The target is the bacterial UPF0102 protein HOJ77_03100.

Target sequence: MAKHNKLGKDGELIAFMVLQRDGYNILQTNWKFQKAEVDIIAQKDGFLIFIEVKTRGSKKFGNPSDSIDKKKISLYKDAVEGYLEQYPSELEVRFDVVNIIIGKDETEIEHIPNAF

Starting minibinder sequence: GLDDVFSLEEIAEQLEKVFDQYGELLEKTSGEDAKKLSKKVKKKAPKLMEDIVEALEAGDEEKLKKKIVKAFMYFHKELVELRPISLKEKAKQ

Computed backbone of the complex, before any changes:
């Protein structure tokens, strides 16, 4: 079953609504460029922000080794260039991670600005 | 999930707001690009509403919240796409 696909999709819904509530102006979701897919592109406080949403179930507290790997960082940088070519902007670019842990009775949300 | 973070009332209110914002901006916007966007939305909107009604009738609140958030995300995206069209058309006048 695509339980992990459903969990990831749920996390994306939560992240979108949390960022919207927190005053982020969301510009794109699931934006694709070449080999990259950026989960959320938003702007706030003079930043153009490319956001990776990471979602997991809470069976056991995991290791913070869930960081973005180097290949994905490279793809995100390519995505920035592609996006700015299509949508020119003078905003400073920022890369964020939103970690979402979906447990039985509680959802934990950790937004890490400048994560990579 | 969504139940832990947002009440149904909060999510429904956000959908209503974005729908109203989209409607107001569309009403003020003329031109071929706005007309194409409006046609696209008219094709998609019934399915979004049908999904919400089905979840409501099933009594599945978590599913209902998800369908409402998906509708919100859709109209938010359409609003973001419409704004530059509206500005371009306004500049012609």
């Amino acid at each position: 079953m695509a339980k992990h696909n459903k969990l990831g999709k749920d996390g994306e819904l939560i992240a979108f609504m949390v960022l919207q509530r927190d005053g982020y102006n969301i510009l794109q979701t699931n934006w694709k460029f070449q080999k990259a897919e950026v989960d959320i592109i938003a702007q706030k406080d003079g930043f153009l922000i490319f956001i990776e949403v990471k979602t997991r179930g809470s069976k056991k507290f995991g290791n913070p080794s869930d960081s973005i790997d180097k290949k994905k960082i490279s793809l995100y940088k390519d995505a920035v260039e592609g996006y700015l070519e299509q949508y020119p902007s003078e905003l400073e670019v920022r890369f964020d991670v939103v970690n979402i842990i979906i447990g039985k009775d509680e959802t934990e949300i950790e937004h890490i600005p400048n994560a990579f | 999930g969504l139940d832990d973070v947002f009440s149904l009332e909060e999510i429904a209110e956000q959908l209503e707001k974005v729908f109203d914002q989209y409607g107001e901006l569309l009403e003020k916007t003329s031109g071929e690009d706005a007309k194409k966007l409006s046609k696209k939305v008219k094709k998609k909107a019934p399915k979004l509403m049908e999904d919400i009604v089905e979840a409501l009738e099933a009594g599945d609140e978590e599913k209902l919240k998800k369908k409402i958030v998906k509708a919100f995300m859709y109209f938010h995206k359409e609003l973001v796409e419409l704004r530059p069209i509206s500005l371009k058309e306004k500049a012609k006048q």

Every structure and every effect on binding described here comes from computation, and none has been measured.

The first candidate changes D to S at position 4, in the binder's N-terminal loop, where D4 rests against target E106 and hydrogen bonds to target T107. It ranks worse than the starting design, which remains the running best. No reliable pose emerges, but the shorter serine may be unable to keep the contacts that aspartate makes.

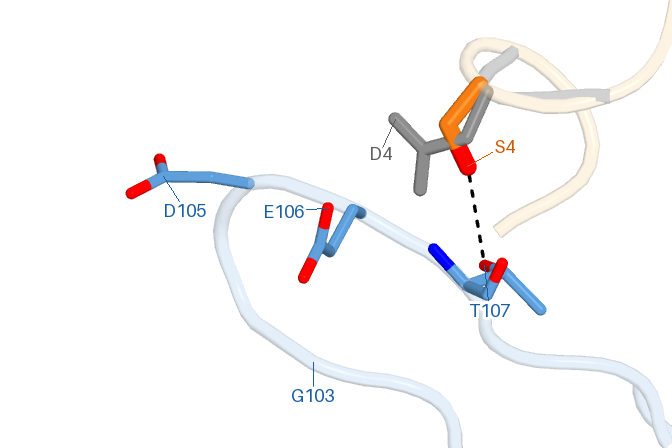
D to S at position 4 beside target G103, D105, E106 and T107, with the old side chain gray, the new one orange and target residues blue. Each close-up shows one of several predicted models, with close polar atoms joined by dashes; the text follows the consensus of the predictions, so the two can differ.

The next edit is L to K at position 2, a loop leucine that lies against I14 on a target helix. This candidate underperforms in silico by a wide margin and cannot be placed on the target with confidence. A charged lysine is probably a poor partner for the nonpolar surface that leucine covers.

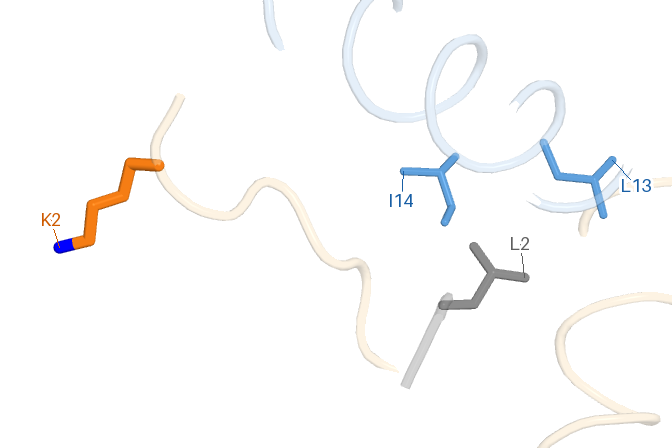
L to K at position 2, overlaid on the earlier pose, with target L13 and I14.

Another candidate pairs L to I at position 2 with L to I at position 87. Binder L2 touches target I14, while L87, in binder helix 3, has no steady partner. The pair ranks worse, and its pose is uncertain. Both edits keep hydrophobicity while moving a side-chain branch, so shape may be responsible, though neither edit can be singled out.

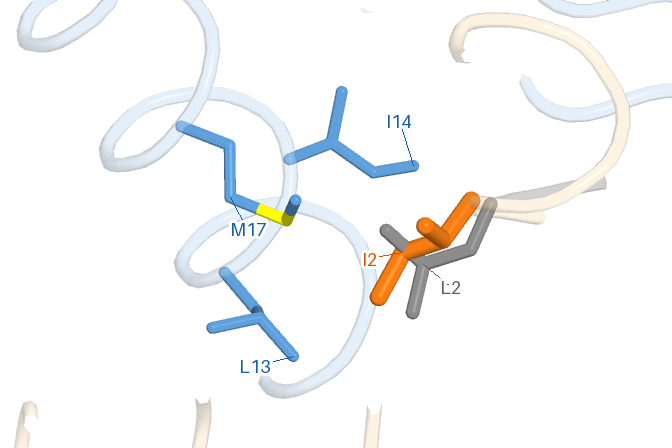
L to I at position 2, with target L13, I14 and M17.

G to A at position 1 is then combined with L to G at position 2. The backbone of binder G1 hydrogen bonds to target T107, and L2 covers target I14. The candidate ranks far worse, with no dependable placement. Removing the leucine side chain plausibly costs nonpolar contact and loosens the loop, although the alanine may also contribute.

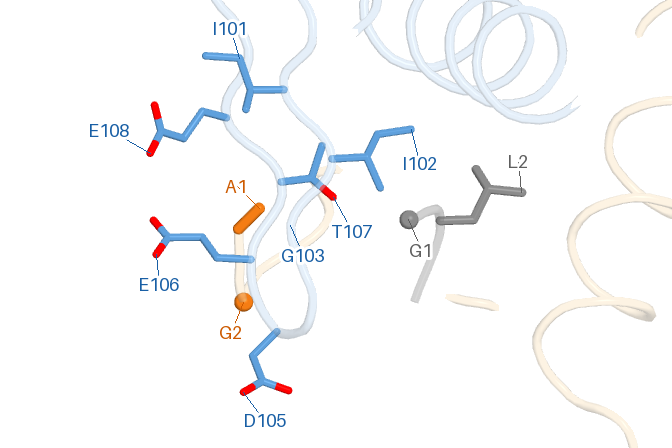
G to A at position 1 and L to G at position 2, overlaid on the earlier pose, with target I101 to G103 and D105 to E108.

D to S at position 4 returns alongside V to L at position 69. Binder D4 contacts target E106 and T107, and V69, in helix 3, sits against target L13 and M17. Together the edits strongly underperform in silico, leaving the binding mode unresolved. Because the drop exceeds that of the serine alone, the larger leucine probably adds a penalty, perhaps by crowding the target helix.

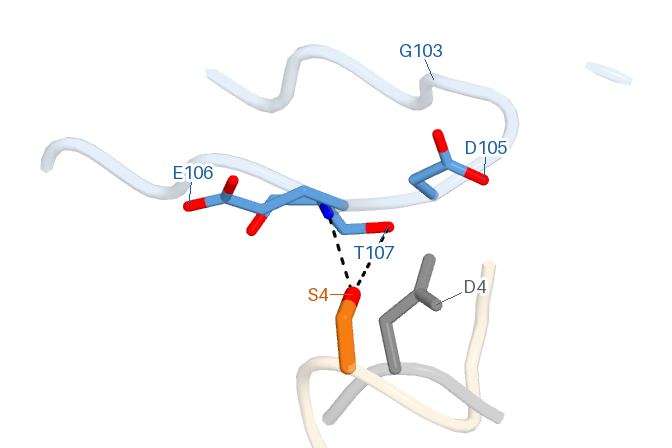
D to S at position 4, with target G103, D105, E106 and T107.

The following candidate makes two edits in helix 3, P to Q at position 84 and L to I at position 87. Neither original residue touches the target consistently. It outperforms the starting design in silico and becomes the running best, carrying both edits forward. Binder Q84 hydrogen bonds to the backbone of target L27 and to Q28, and lies against Q28 and Y87; binder I87 also meets target Y87. The pose shifts, so that binder G1 and D4 release target T107 and E106, V5 and F6 reach target I14, and L2 reaches target M17. A new attachment to the target strand and Y87 likely outweighs the lost loop contacts, though the share of each edit is unknown.

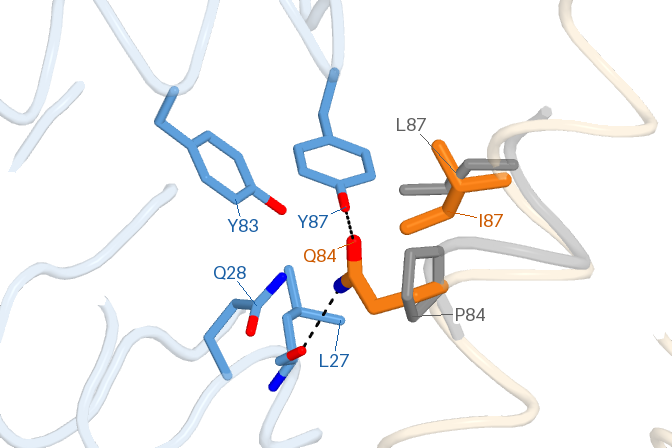
P to Q at position 84 and L to I at position 87, with the old binder overlaid on the new pose, near target L27, Q28, Y83 and Y87.

On this background, I to F at position 87 replaces the isoleucine that leans on target Y87. The result ranks far worse than the running best. There is no trustworthy pose to inspect, but the bulky, rigid ring may not fit where isoleucine does, even with an aromatic neighbor available.

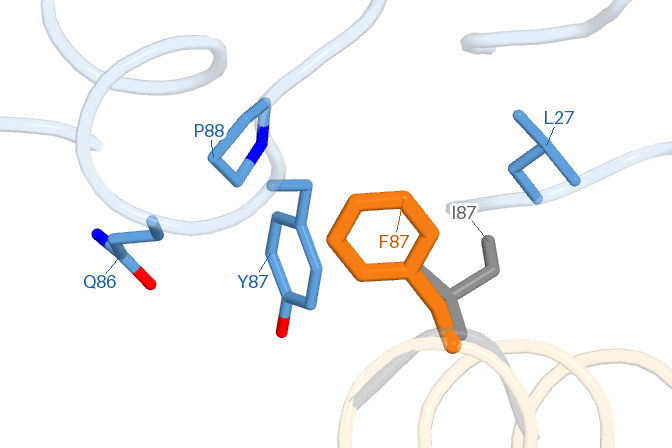
I to F at position 87, overlaid on the earlier pose, with target L27, Q86, Y87 and P88.

L to I at position 2 is next joined by K to R at position 88. In the running best, L2 touches target L13, I14 and M17, and K88 lies along target Y87. This combination underperforms in silico. Binder I2 keeps L13 and I14 but misses M17, and R88 only grazes Y87. Among other rearrangements, binder Q84 loses its hydrogen bond to the target L27 backbone and V80 leaves target I26. A looser hold on that strand could explain the decline, whichever edit causes it.

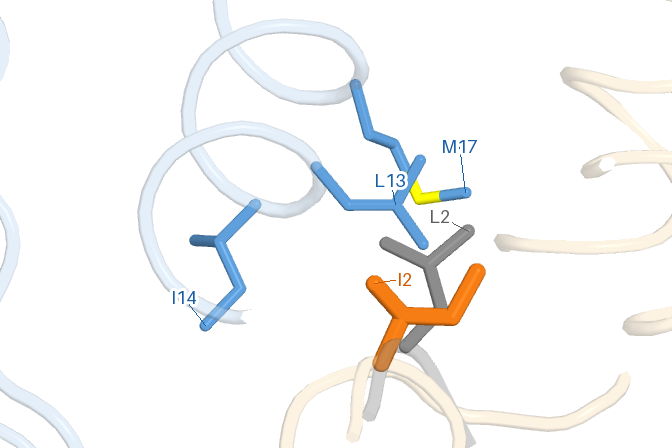
L to I at position 2, beside target L13, I14 and M17.

A further candidate combines V to I at position 5 with Q to P at position 84. Binder V5 contacts target I14 and T107, while Q84 hydrogen bonds to target L27 and Q28 and touches Y87. It ranks far worse and yields no convincing pose. Proline cannot supply glutamine's hydrogen bonds and tends to disturb helices, which makes it a plausible cause, but the added bulk at position 5 is not tested separately.

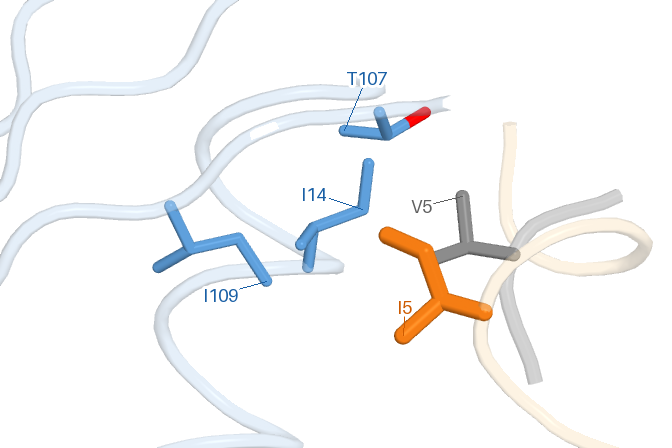
V to I at position 5, with target I14, T107 and I109.

Q to E at position 84 alters only the glutamine that bonds to target Q28 and the L27 backbone. In silico, the candidate underperforms heavily. Binder E84 finds no lasting contact, and the pose shifts: G1 and D4 regain their starting contacts, while V5 and F6 leave target I14. Glutamate is nearly the size of glutamine, but its charged side chain cannot donate a hydrogen bond. The site therefore appears to favor a neutral amide that can donate to the target strand.

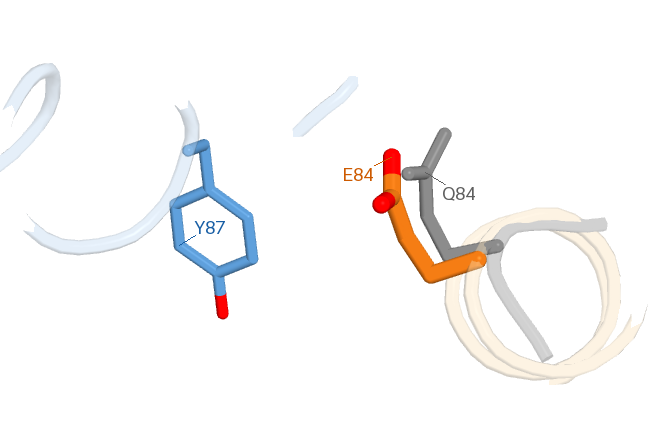
Q to E at position 84, with the old binder overlaid on the new pose, near target Y87.

The next edit, V to Y at position 80, concerns a helix 3 valine nestled among target F16, I26, L27 and Q28. The candidate ranks worse. Tyrosine retains only L27, and the binder shifts, restoring the starting contacts of G1 and D4 while L2 loses target L13 and M17. The ring is probably too large for a site that a compact valine fills.

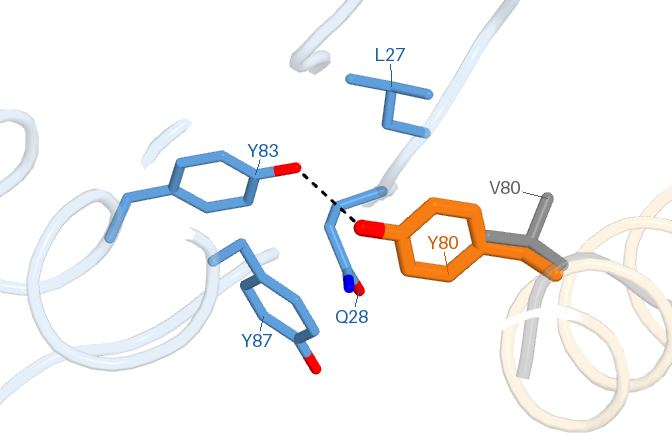
V to Y at position 80, with the old binder overlaid on the new pose, near target L27, Q28, Y83 and Y87.

G to S at position 1 is then made together with A to L at position 91. Binder G1 only brushes target D10, and A91, late in helix 3, has no regular contact. This candidate ranks better, and both edits enter the running best. The backbone of S1 hydrogen bonds to target D10, while L91 settles against target Y87 and P88. Leucine likely extends the nonpolar face of the helix beyond alanine's reach, but either end of the binder could supply the gain.

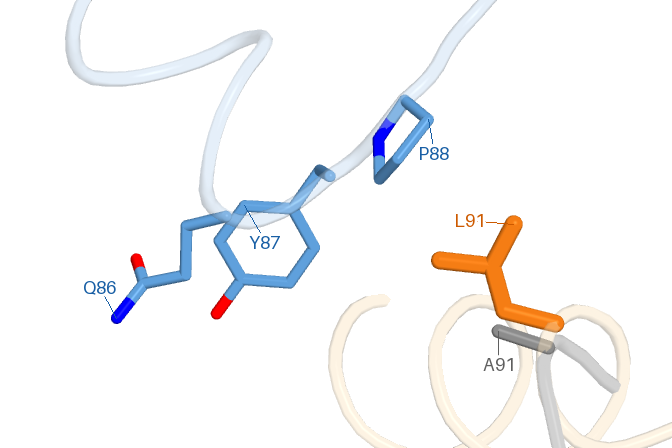
A to L at position 91, with target Q86, Y87 and P88.

L to I at position 2 is now made alone, at a point where L2 touches target L13 and M17. The ranking is essentially unchanged, so the running best keeps leucine. Isoleucine contacts L13 and I14, apparently trading one nonpolar contact for a comparable one. The earlier losses involving I2 may thus owe more to the accompanying edits, although those backgrounds differ.

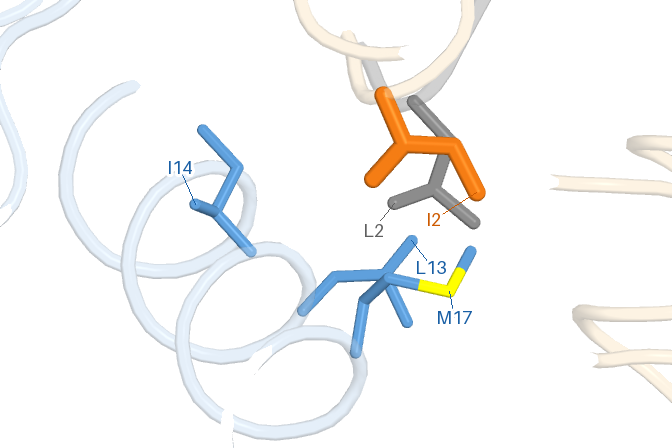
L to I at position 2, near target L13, I14 and M17.

K to S at position 65 replaces a helix 3 lysine that makes no persistent contact with the target. The candidate outperforms the running best in silico and takes its place. Serine makes no persistent contact either, so the interface contacts do not explain the improvement.

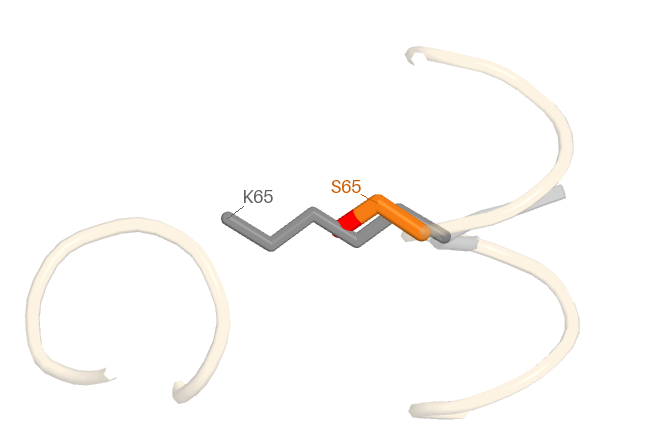
K to S at position 65, with no target residue close enough to be drawn.

Another pair of edits is V to T at position 80 and K to M at position 88. Binder V80 rests on target F16, I26 and L27, and K88 on target Y87. The pair ranks far worse. T80 instead touches and hydrogen bonds to target T29, while M88 has no stable partner. Binder R83 loses target N25, although helix 1 gains contacts with target F16 and Q20. Threonine resembles valine in shape, so its hydroxyl may be drawing it away from the nonpolar patch, but the lost Y87 contact could matter too.

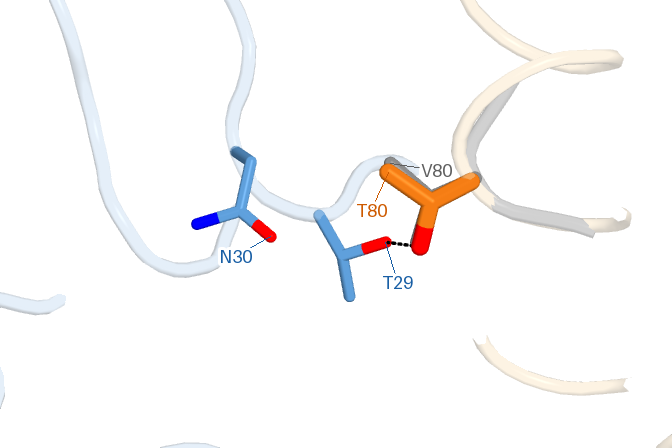
V to T at position 80, with the old binder overlaid on the new pose, near target T29 and N30.

F to W at position 6 is combined with Q to T at position 84. Binder F6 covers target I14, M17 and V18, and Q84 bonds to target L27 and Q28. The candidate underperforms sharply in silico, and its position on the target is uncertain. Tryptophan may overfill the first site, threonine may be too short to reach the strand at the second, or both.

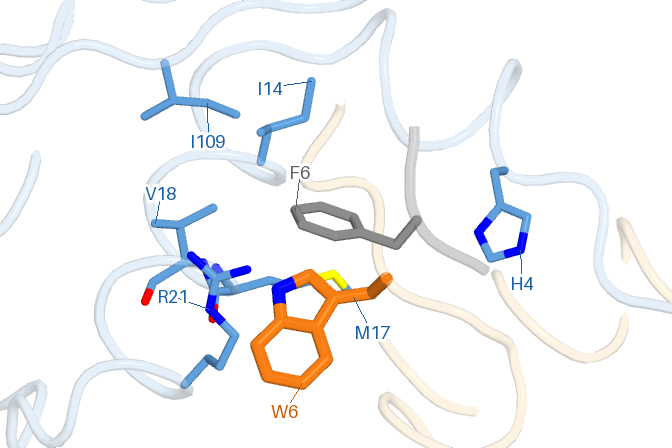
F to W at position 6, with target H4, I14, M17, V18, R21 and I109.

L to P at position 2 replaces a leucine that here touches target L13, I14 and M17. The candidate ranks better and becomes the running best. P2 sits against target D10 and L13. Binder V69 and F72 gain contact with target L13, and Q14 with target Q20, while V5 loses target I14 and V80 loses target F16. Proline may stiffen the loop while keeping an uncharged, nonpolar surface, which leucine and isoleucine also offer but lysine and glycine do not.

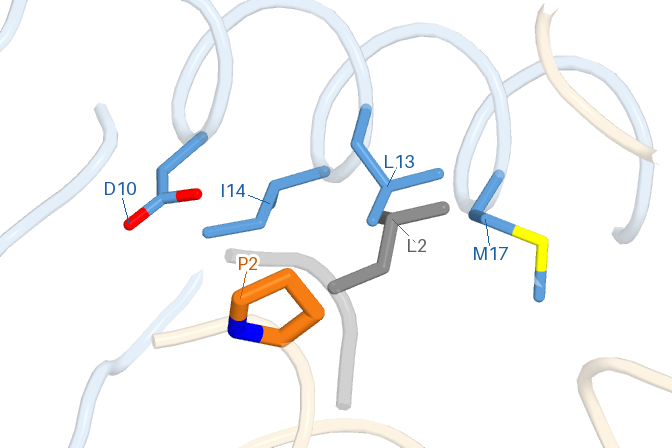
L to P at position 2, with target D10, L13, I14 and M17.

This candidate is the best overall and ranks far better than the starting design, with a confidently predicted interface. It carries G to S at position 1, L to P at position 2, K to S at position 65, P to Q at position 84, L to I at position 87 and A to L at position 91.

Final sequence: SPDDVFSLEEIAEQLEKVFDQYGELLEKTSGEDAKKLSKKVKKKAPKLMEDIVEALEAGDEEKLSKKIVKAFMYFHKELVELRQISIKEKLKQ

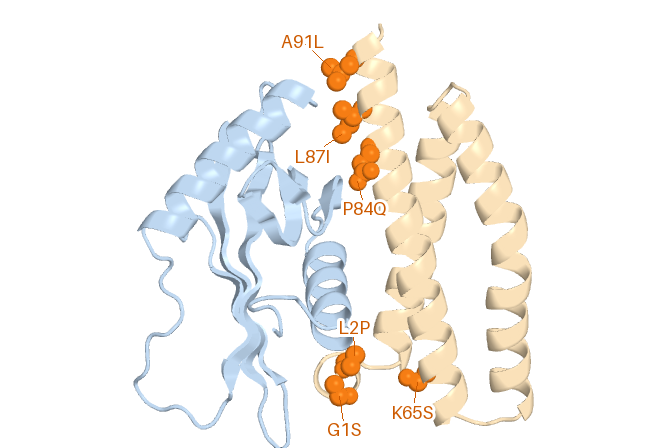
The whole final complex, with the target pale blue, the binder pale orange and side chains that differ from the start as orange spheres.

The predictions favor a binder that spans three neighboring parts of this target. The first is the helical face formed by target L13, I14, F16, M17 and V18, which takes nonpolar side chains from binder P2, F6, I11, V69, F72 and M73. Around it, binder V5 meets target T107, Q14 and Q21 engage target Q20, and H76 bridges target F16 and I26. Several of these positions are never varied, so their preferences rest on the modelled contacts alone. Position 2 does best with proline and accepts leucine or isoleucine.

The second is the target strand from N25 to Q28, where the predictions favor a small hydrophobic valine at binder position 80 and a neutral, hydrogen-bonding glutamine at position 84, supported by hydrogen bonds from R83. The third is the target loop at Y87 and P88, met by the aliphatic surfaces of binder I87, K88 and L91. Serine is also preferred to lysine at binder position 65, for no evident structural reason.

Single edits argue against lysine at position 2, glutamate at position 84, aromatic rings at positions 80 and 87 and, in the starting pose, serine at position 4. Glycine at position 2, larger residues at positions 5, 6 and 69, threonine at 80 or 84, proline at 84 and replacements for K88 are suspect only from paired edits. Overall, predicted binding benefits from closely fitting nonpolar side chains and intact hydrogen bonds to the target strand, and tends to suffer when bulk is added at an established contact.